# Nanobody contacts on a bacterial VOC domain

The target is a bacterial VOC domain-containing protein, or possibly one domain of it. The site combines the hydrophobic strand residues I43, L44, Y57 and L65 with a loop carrying P50 and W51, and polar residues such as H15, E17 and E49.

Target sequence: MTNRKYEYVASCNGHFEIALRVENFQEVDKTYQKLIDFGATSILEPTTEPWGQRTCYISDPEGNLVEIGSFNKD

The binder is a 118-residue nanobody, numbered sequentially along its chain and not by an antibody scheme.

Starting sequence: QVQLVESGGGLVRPGGSLRLSCAASGSSLTILIGGWYRQAPGKQRELVARITRGGSANYADSVKGRFTISRDNAKNAVYLQMNSLKPEDTAVYYCNAIINSGNIREYWGQGTQVTVSS

The predicted pose of the binder on its target:
Amino acid sequence: MTNRKYEYVASCNGHFEIALRVENFQEVDKTYQKLIDFGATSILEPTTEPWGQRTCYISDPEGNLVEIGSFNKD
Amino acid sequence: QVQLVESGGGLVRPGGSLRLSCAASGSSLTILIGGWYRQAPGKQRELVARITRGGSANYADSVKGRFTISRDNAKNAVYLQMNSLKPEDTAVYYCNAIINSGNIREYWGQGTQVTVSS
């Protein structure tokens, strides 16, 4: 079961910031690739952070920053 | 163009404190994500702390409880308060940020030296 949470922040030039929480590390990488395939721009490739989160950042075609992350290794 | 400039580094005794500052310069910009990395001699650069625009912060285990990342959106600045410094904290500290200045891009500062020594 995928739990997704969205966080919106006032943007510059009409851009929004979105945080997408996915089920596990594998889903971070899959979602990243899927969004790239649909035209998103990579800002930071998936990386496992020292606090245990796997995280990436992309900019969607409308110019919004999207954080994709999960704390669940499995 | 957009530039990140670090300041506040220096020499301090073990147990001391330093406050690093990182200012983003440029017109019509917003820091979306702020962060601090460090690189000690002979080691790979490592992420120390990251803060979202909403203020949610995360830390490497080695600095939790001793370091605090913060931001001032009005000044386009990110800070790292470093307390209870240890010799193993000695490194070049780099400011890193994802910034919207019309386009969303990642930026790096030039680094500031922190030395913790007797």

Every structure and binding effect described here is computed, and nothing has been measured. Substitutions always belong to the binder. Each mutant is built on and compared with the template, meaning the best design so far.

## CDR3 and CDR2 on the strands and the W51 loop

The first mutant is I98L. In CDR3, I98 rests against target I43, L44, Y57 and L65. The substitution is predicted to be very harmful, and no reliable complex emerges. Leucine is just as hydrophobic but branches farther from the backbone, so this patch probably selects for shape.

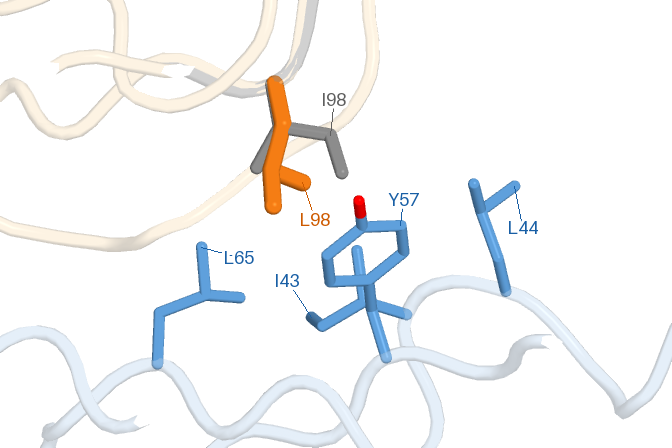
I98L is overlaid on the earlier pose beside target I43, L44, Y57 and L65, with the old side chain gray, the new one orange and target residues blue. Here and below, any dashes link polar atoms that lie close in one sampled model; the description keeps to bonds found in a majority of the models.

G54T+N58G changes CDR2, where G54 has no lasting contact and N58 lies against target W51. This mutant underperforms in silico, and its placement is uncertain. Glycine at 58 removes a side chain from the tryptophan, while threonine at 54 may restrict the turn. Either could be responsible.

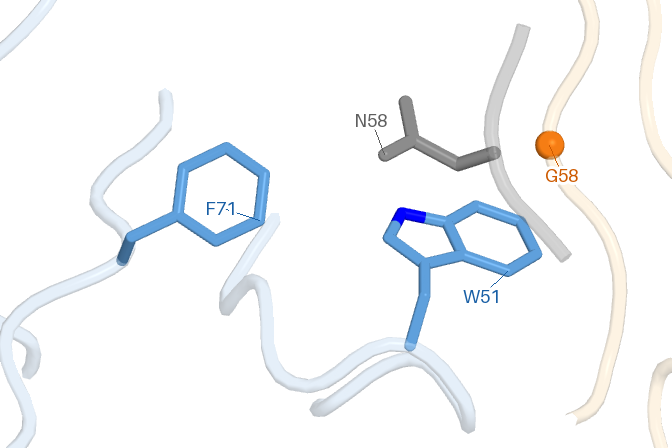
N58G is shown with target W51 and F71.

R53L+I98L pairs the leucine at 98, in place of the isoleucine on the hydrophobic patch, with replacement of the CDR2 arginine that leans on target E17. By the model, it is far less likely to bind, and it finds no dependable pose. I98L alone already does this, so little can be learned about R53L.

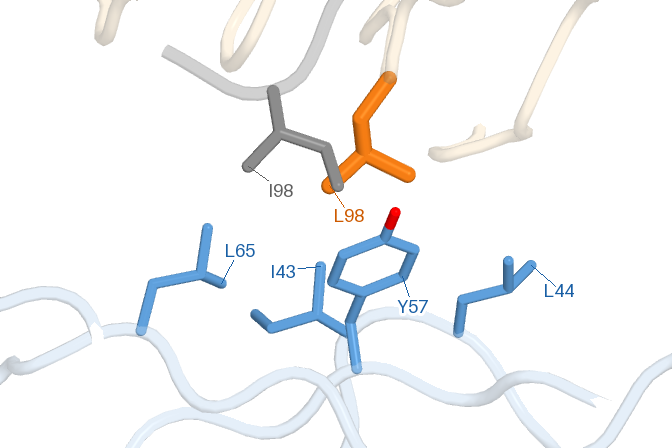
I98L appears among target I43, L44, Y57 and L65.

In G54H+I104W, the glycine has no steady partner, and CDR3 residue I104 contacts target I43 and L65. The pair underperforms badly in silico, with no convincing docking. Both replacements add bulk, so crowding is plausible, although it cannot be assigned to one position.

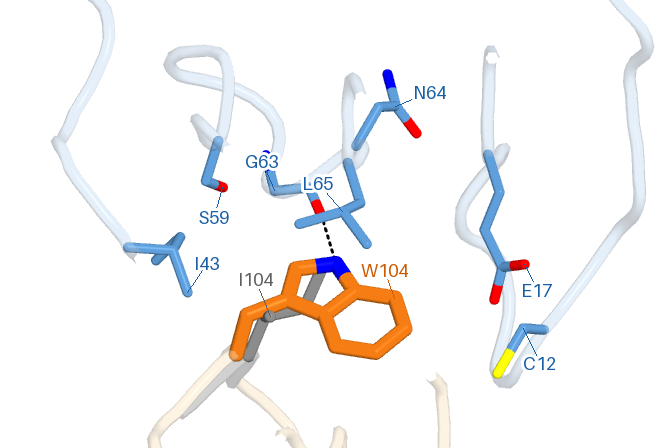
I104W is drawn with nearby target residues including I43, N64 and L65.

## The edges of the hydrophobic patch

E106M replaces a CDR3 glutamate that sits against target L44. The mutant is much more likely to bind, by the model, and becomes the template. M106 still contacts L44, while binder I98 gives up its own contact with that leucine. The likely benefit is chemical: a flexible nonpolar chain can cover leucine without the cost of stripping water from a carboxylate.

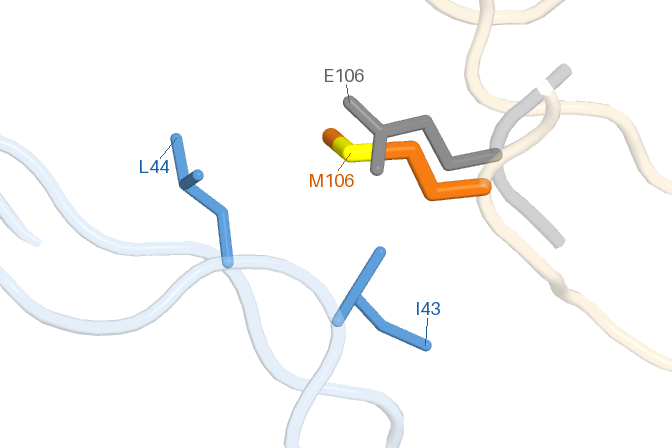
E106M is shown next to target I43 and L44.

I33V shortens a CDR1 residue touching target Y57 and L65. It is predicted to be harmless, but brings no clear gain, so the template keeps isoleucine. V33 holds Y57 and no longer reaches L65, which suggests that this particular L65 contact is dispensable.

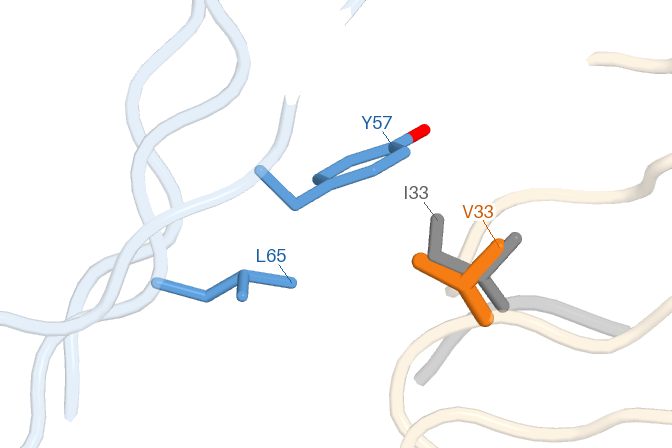
I33V is shown with target Y57 and L65.

## Polar positions in CDR2 and CDR3

T52K+N100D introduces a charge in each loop. T52 has no regular partner, and N100 only grazes target H15 in this template. Together the substitutions outperform in silico, and both are carried forward.

K52 forms a salt bridge with target E67, although it also lies near the like-charged target R21. D100 nestles against target S11, N13 and H15, hydrogen bonding to each and adding a backbone bond to N13. CDR1 joins in: the backbone of binder S28 bonds to target N13, and binder T30 contacts target S11 and bonds to the backbone of C12. The salt bridge and the loop network are both plausible contributors, and this mutant cannot separate them.

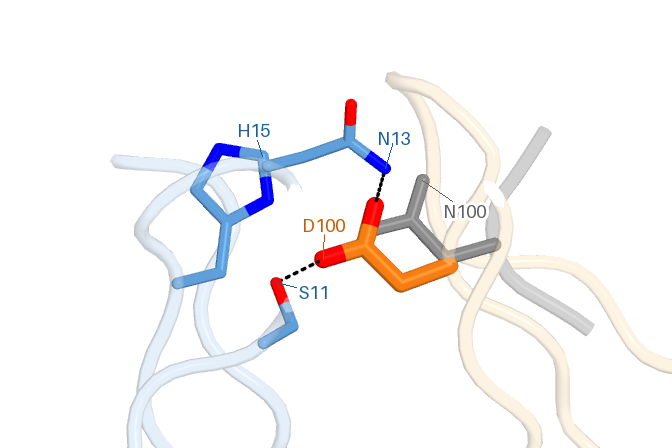
N100D is shown beside target S11, N13 and H15.

R50W+D100E alters that aspartate, bonded to target S11, N13 and H15, along with R50, which pairs with target E49 and lies on W51. The predicted harm is large, and the model cannot settle on a complex. Tryptophan cannot make the salt bridge, and the longer glutamate may overshoot the loop's hydrogen bonds.

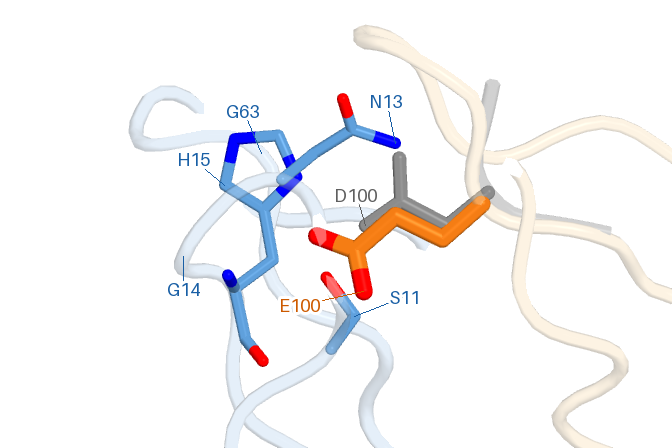
D100E is superimposed on the earlier pose near target S11, N13, G14, H15 and G63.

## CDR1 and its neighbours

Next comes L32M+S101A. L32 currently contacts target E17 and L65, while S101 in CDR3 brushes target N13. The combination is predicted to be helpful and becomes the template. M32 keeps L65 but leaves E17, and A101 remains a marginal contact. Binder I33 picks up L65, which it lacked in the preceding template, while binder R53 loses its packing and salt bridge with E17. Better nonpolar packing around L65 may outweigh that loss, but neither substitution is tested alone.

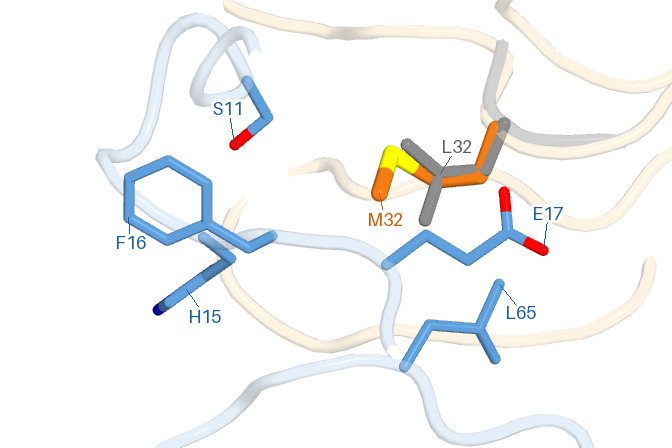
L32M is drawn with target S11, H15, F16, E17 and L65.

M32L+K52T restores two starting residues, replacing the methionine on target L65 and the lysine paired with target E67. The model finds this mutant less likely to bind. T52 has no stable contact, and binder I33 slips off L65, while L32 and R53 recover their E17 contacts. Engaging E17 apparently does not compensate for what is lost at E67 and L65.

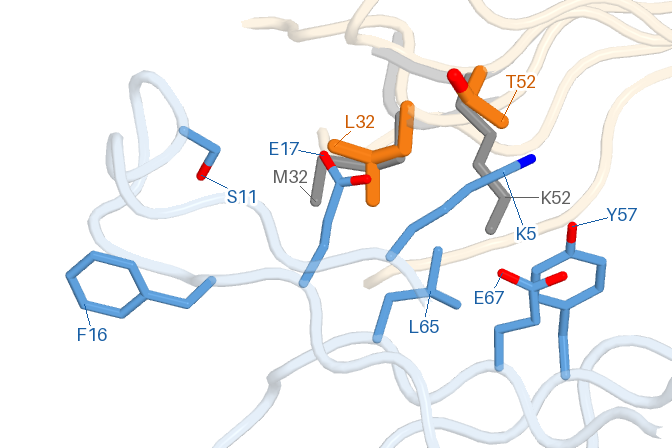
M32L and K52T are shown with target residues including E17, L65 and E67.

L29A+T30V edits the stretch facing the target's S11 loop. L29 just reaches target C12, whereas T30 rests on S11 and hydrogen bonds to the C12 backbone. This pair is predicted to be harmful. A29 loses touch, and V30 only skims C12. Binder R53 also loses a bond to the target A10 backbone, and D100 stops packing against S11. Valine resembles threonine without its hydroxyl, so the missing hydrogen bond is a reasonable suspect, though L29A may contribute.

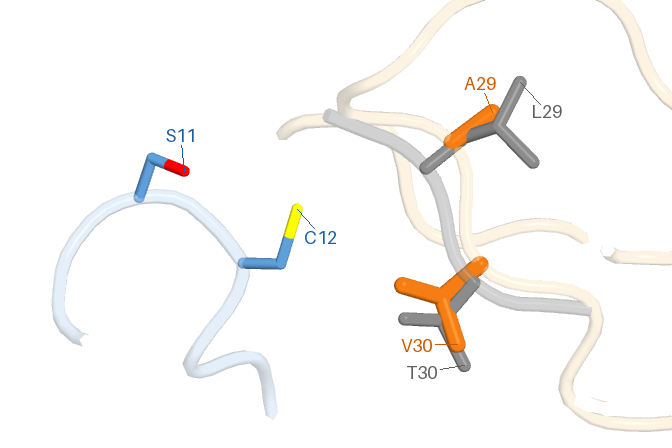
T30V and L29A appear beside target S11 and C12.

L29Y+D100R replaces the same lightly touching leucine and the aspartate bonded to target S11, N13 and H15. In silico, the mutant underperforms the template. Y29 finds no consistent partner. R100 lies against H15 and bonds to the target G63 backbone, but the aspartate's hydrogen bonds disappear, as do the loop contacts of binder S28 and T30. New contacts from binder M32 to target E17 and binder I104 to target S59 seem insufficient to replace that network.

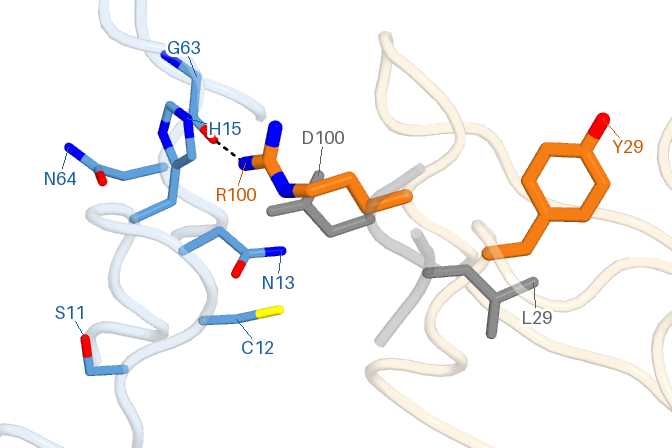
D100R and L29Y are shown with target S11, C12, N13, H15, G63 and N64.

## Facing target W51 and Y57

R50N alone removes the arginine that bridges to target E49 and lies against W51. By the model, binding becomes far less likely, and no trustworthy pose remains. Asparagine is short and neutral, so it probably supplies neither the charge pairing nor the long surface against the ring. The tryptophan tried earlier also lacks that charge.

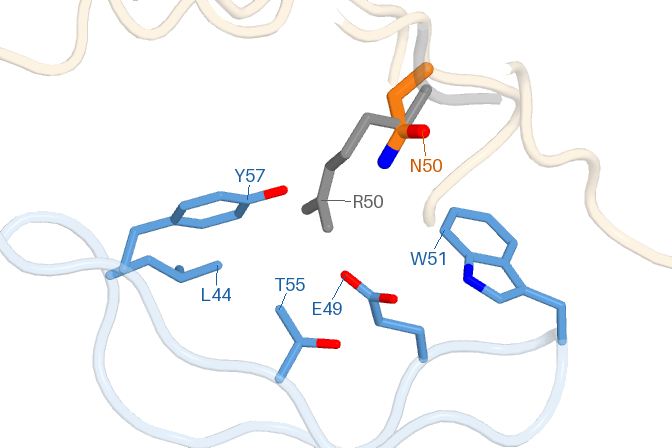
R50N is overlaid on the earlier pose with target L44, E49, W51, T55 and Y57.

In Y59F+I98T, the CDR2 tyrosine has only a glancing contact with target W51, while I98 now contacts target I43, Y57 and L65. The mutant underperforms by a wide margin in silico. F59 touches W51 just as lightly, but T98 retains only L65, and binder M106 picks up I43. Threonine branches like isoleucine yet is smaller and polar, so poor filling of the patch is the likelier cause, although Y59F is not excluded.

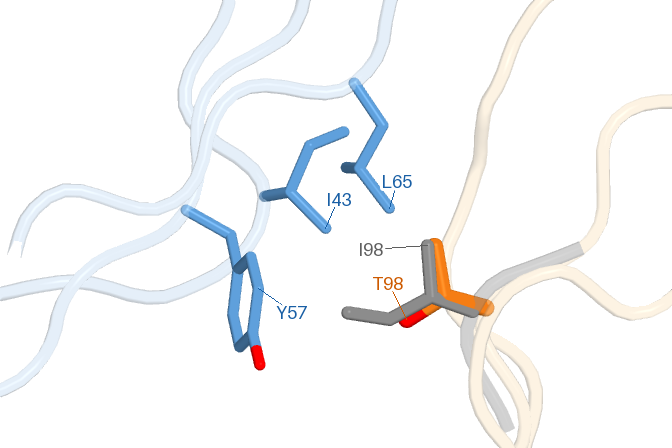
I98T is shown against target I43, Y57 and L65.

I98E+A101G changes the isoleucine on target I43, Y57 and L65, plus the alanine at the fringe of target N13. It is predicted to be severely harmful, leaving the binder without a well-defined position. A carboxylate should be costly among these nonpolar residues, and glycine may also loosen CDR3.

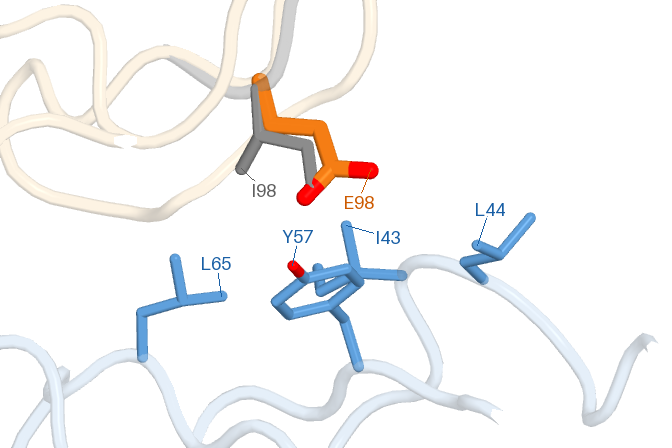
I98E is placed on the earlier pose beside target I43, L44, Y57 and L65.

## Beside target N13 and N64

S28G removes the side chain of a CDR1 residue whose backbone hydrogen bonds to target N13. The mutant is about as likely to bind, by the model, and serine stays in the template. G28 makes the same bond, as expected for an interaction that needs only the main chain.

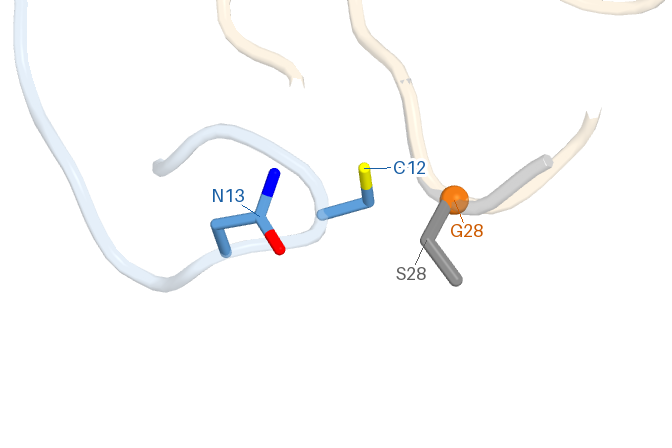
S28G is drawn with target C12 and N13.

I104Y puts an aromatic ring where isoleucine contacts target I43, N64 and L65. The substitution is predicted to be harmful. Y104 keeps N64 and L65 and reaches H15 and G63, but leaves I43. Binder M32 moves from L65 to target V9, I33 also loses L65, and R53 loses a bond to the V9 backbone. The ring seems to disturb neighbouring packing, which would also fit the earlier mutant containing I104W.

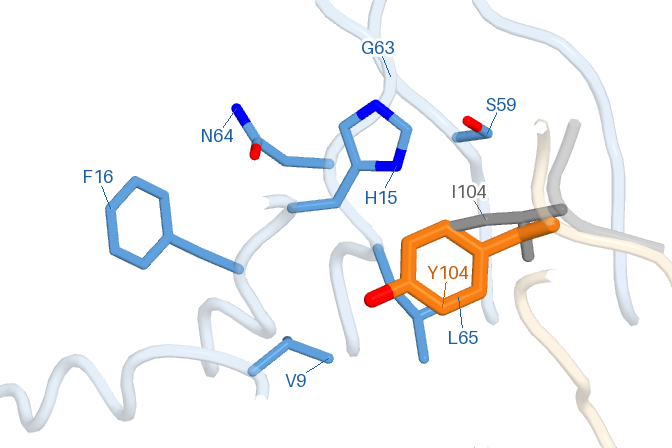
I104Y is shown with target residues including H15, G63, N64 and L65.

## The whole interface

The best design carries L32M+T52K+N100D+S101A+E106M. It far outperforms the starting nanobody in silico, and its interface is modelled with confidence.

Final sequence: QVQLVESGGGLVRPGGSLRLSCAASGSSLTIMIGGWYRQAPGKQRELVARIKRGGSANYADSVKGRFTISRDNAKNAVYLQMNSLKPEDTAVYYCNAIIDAGNIRMYWGQGTQVTVSS

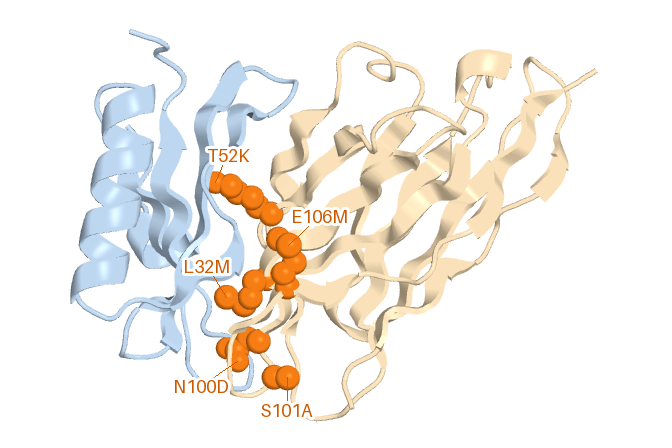
The final complex shows the target in pale blue and the binder in pale orange, with side chains that differ from the start as orange spheres.

The predictions favor closely fitted aliphatic side chains over target I43, L44, Y57 and L65. That means isoleucine at binder positions 98 and 104 and methionine at 106, with M32 and either isoleucine or valine at 33 alongside. At target E49 and W51, they favor the long, positive R50, surrounded by binder L47, N58 and A60 on the P50 and W51 loop.

For the target's S11 to H15 loop, the preferred designs offer short hydrogen-bonding side chains, D100 and T30, while position 28 contributes through its backbone. They also pair binder K52 with target E67. Support for positions 30, 32, 52 and 100 comes only from combined substitutions.

The predictions argue against reshaping I98 or making it polar, removing the charge at 50, placing aromatic bulk at 104, and putting a carboxylate against target L44. Mutants that lengthen D100 or remove the T30 hydroxyl are also disfavored.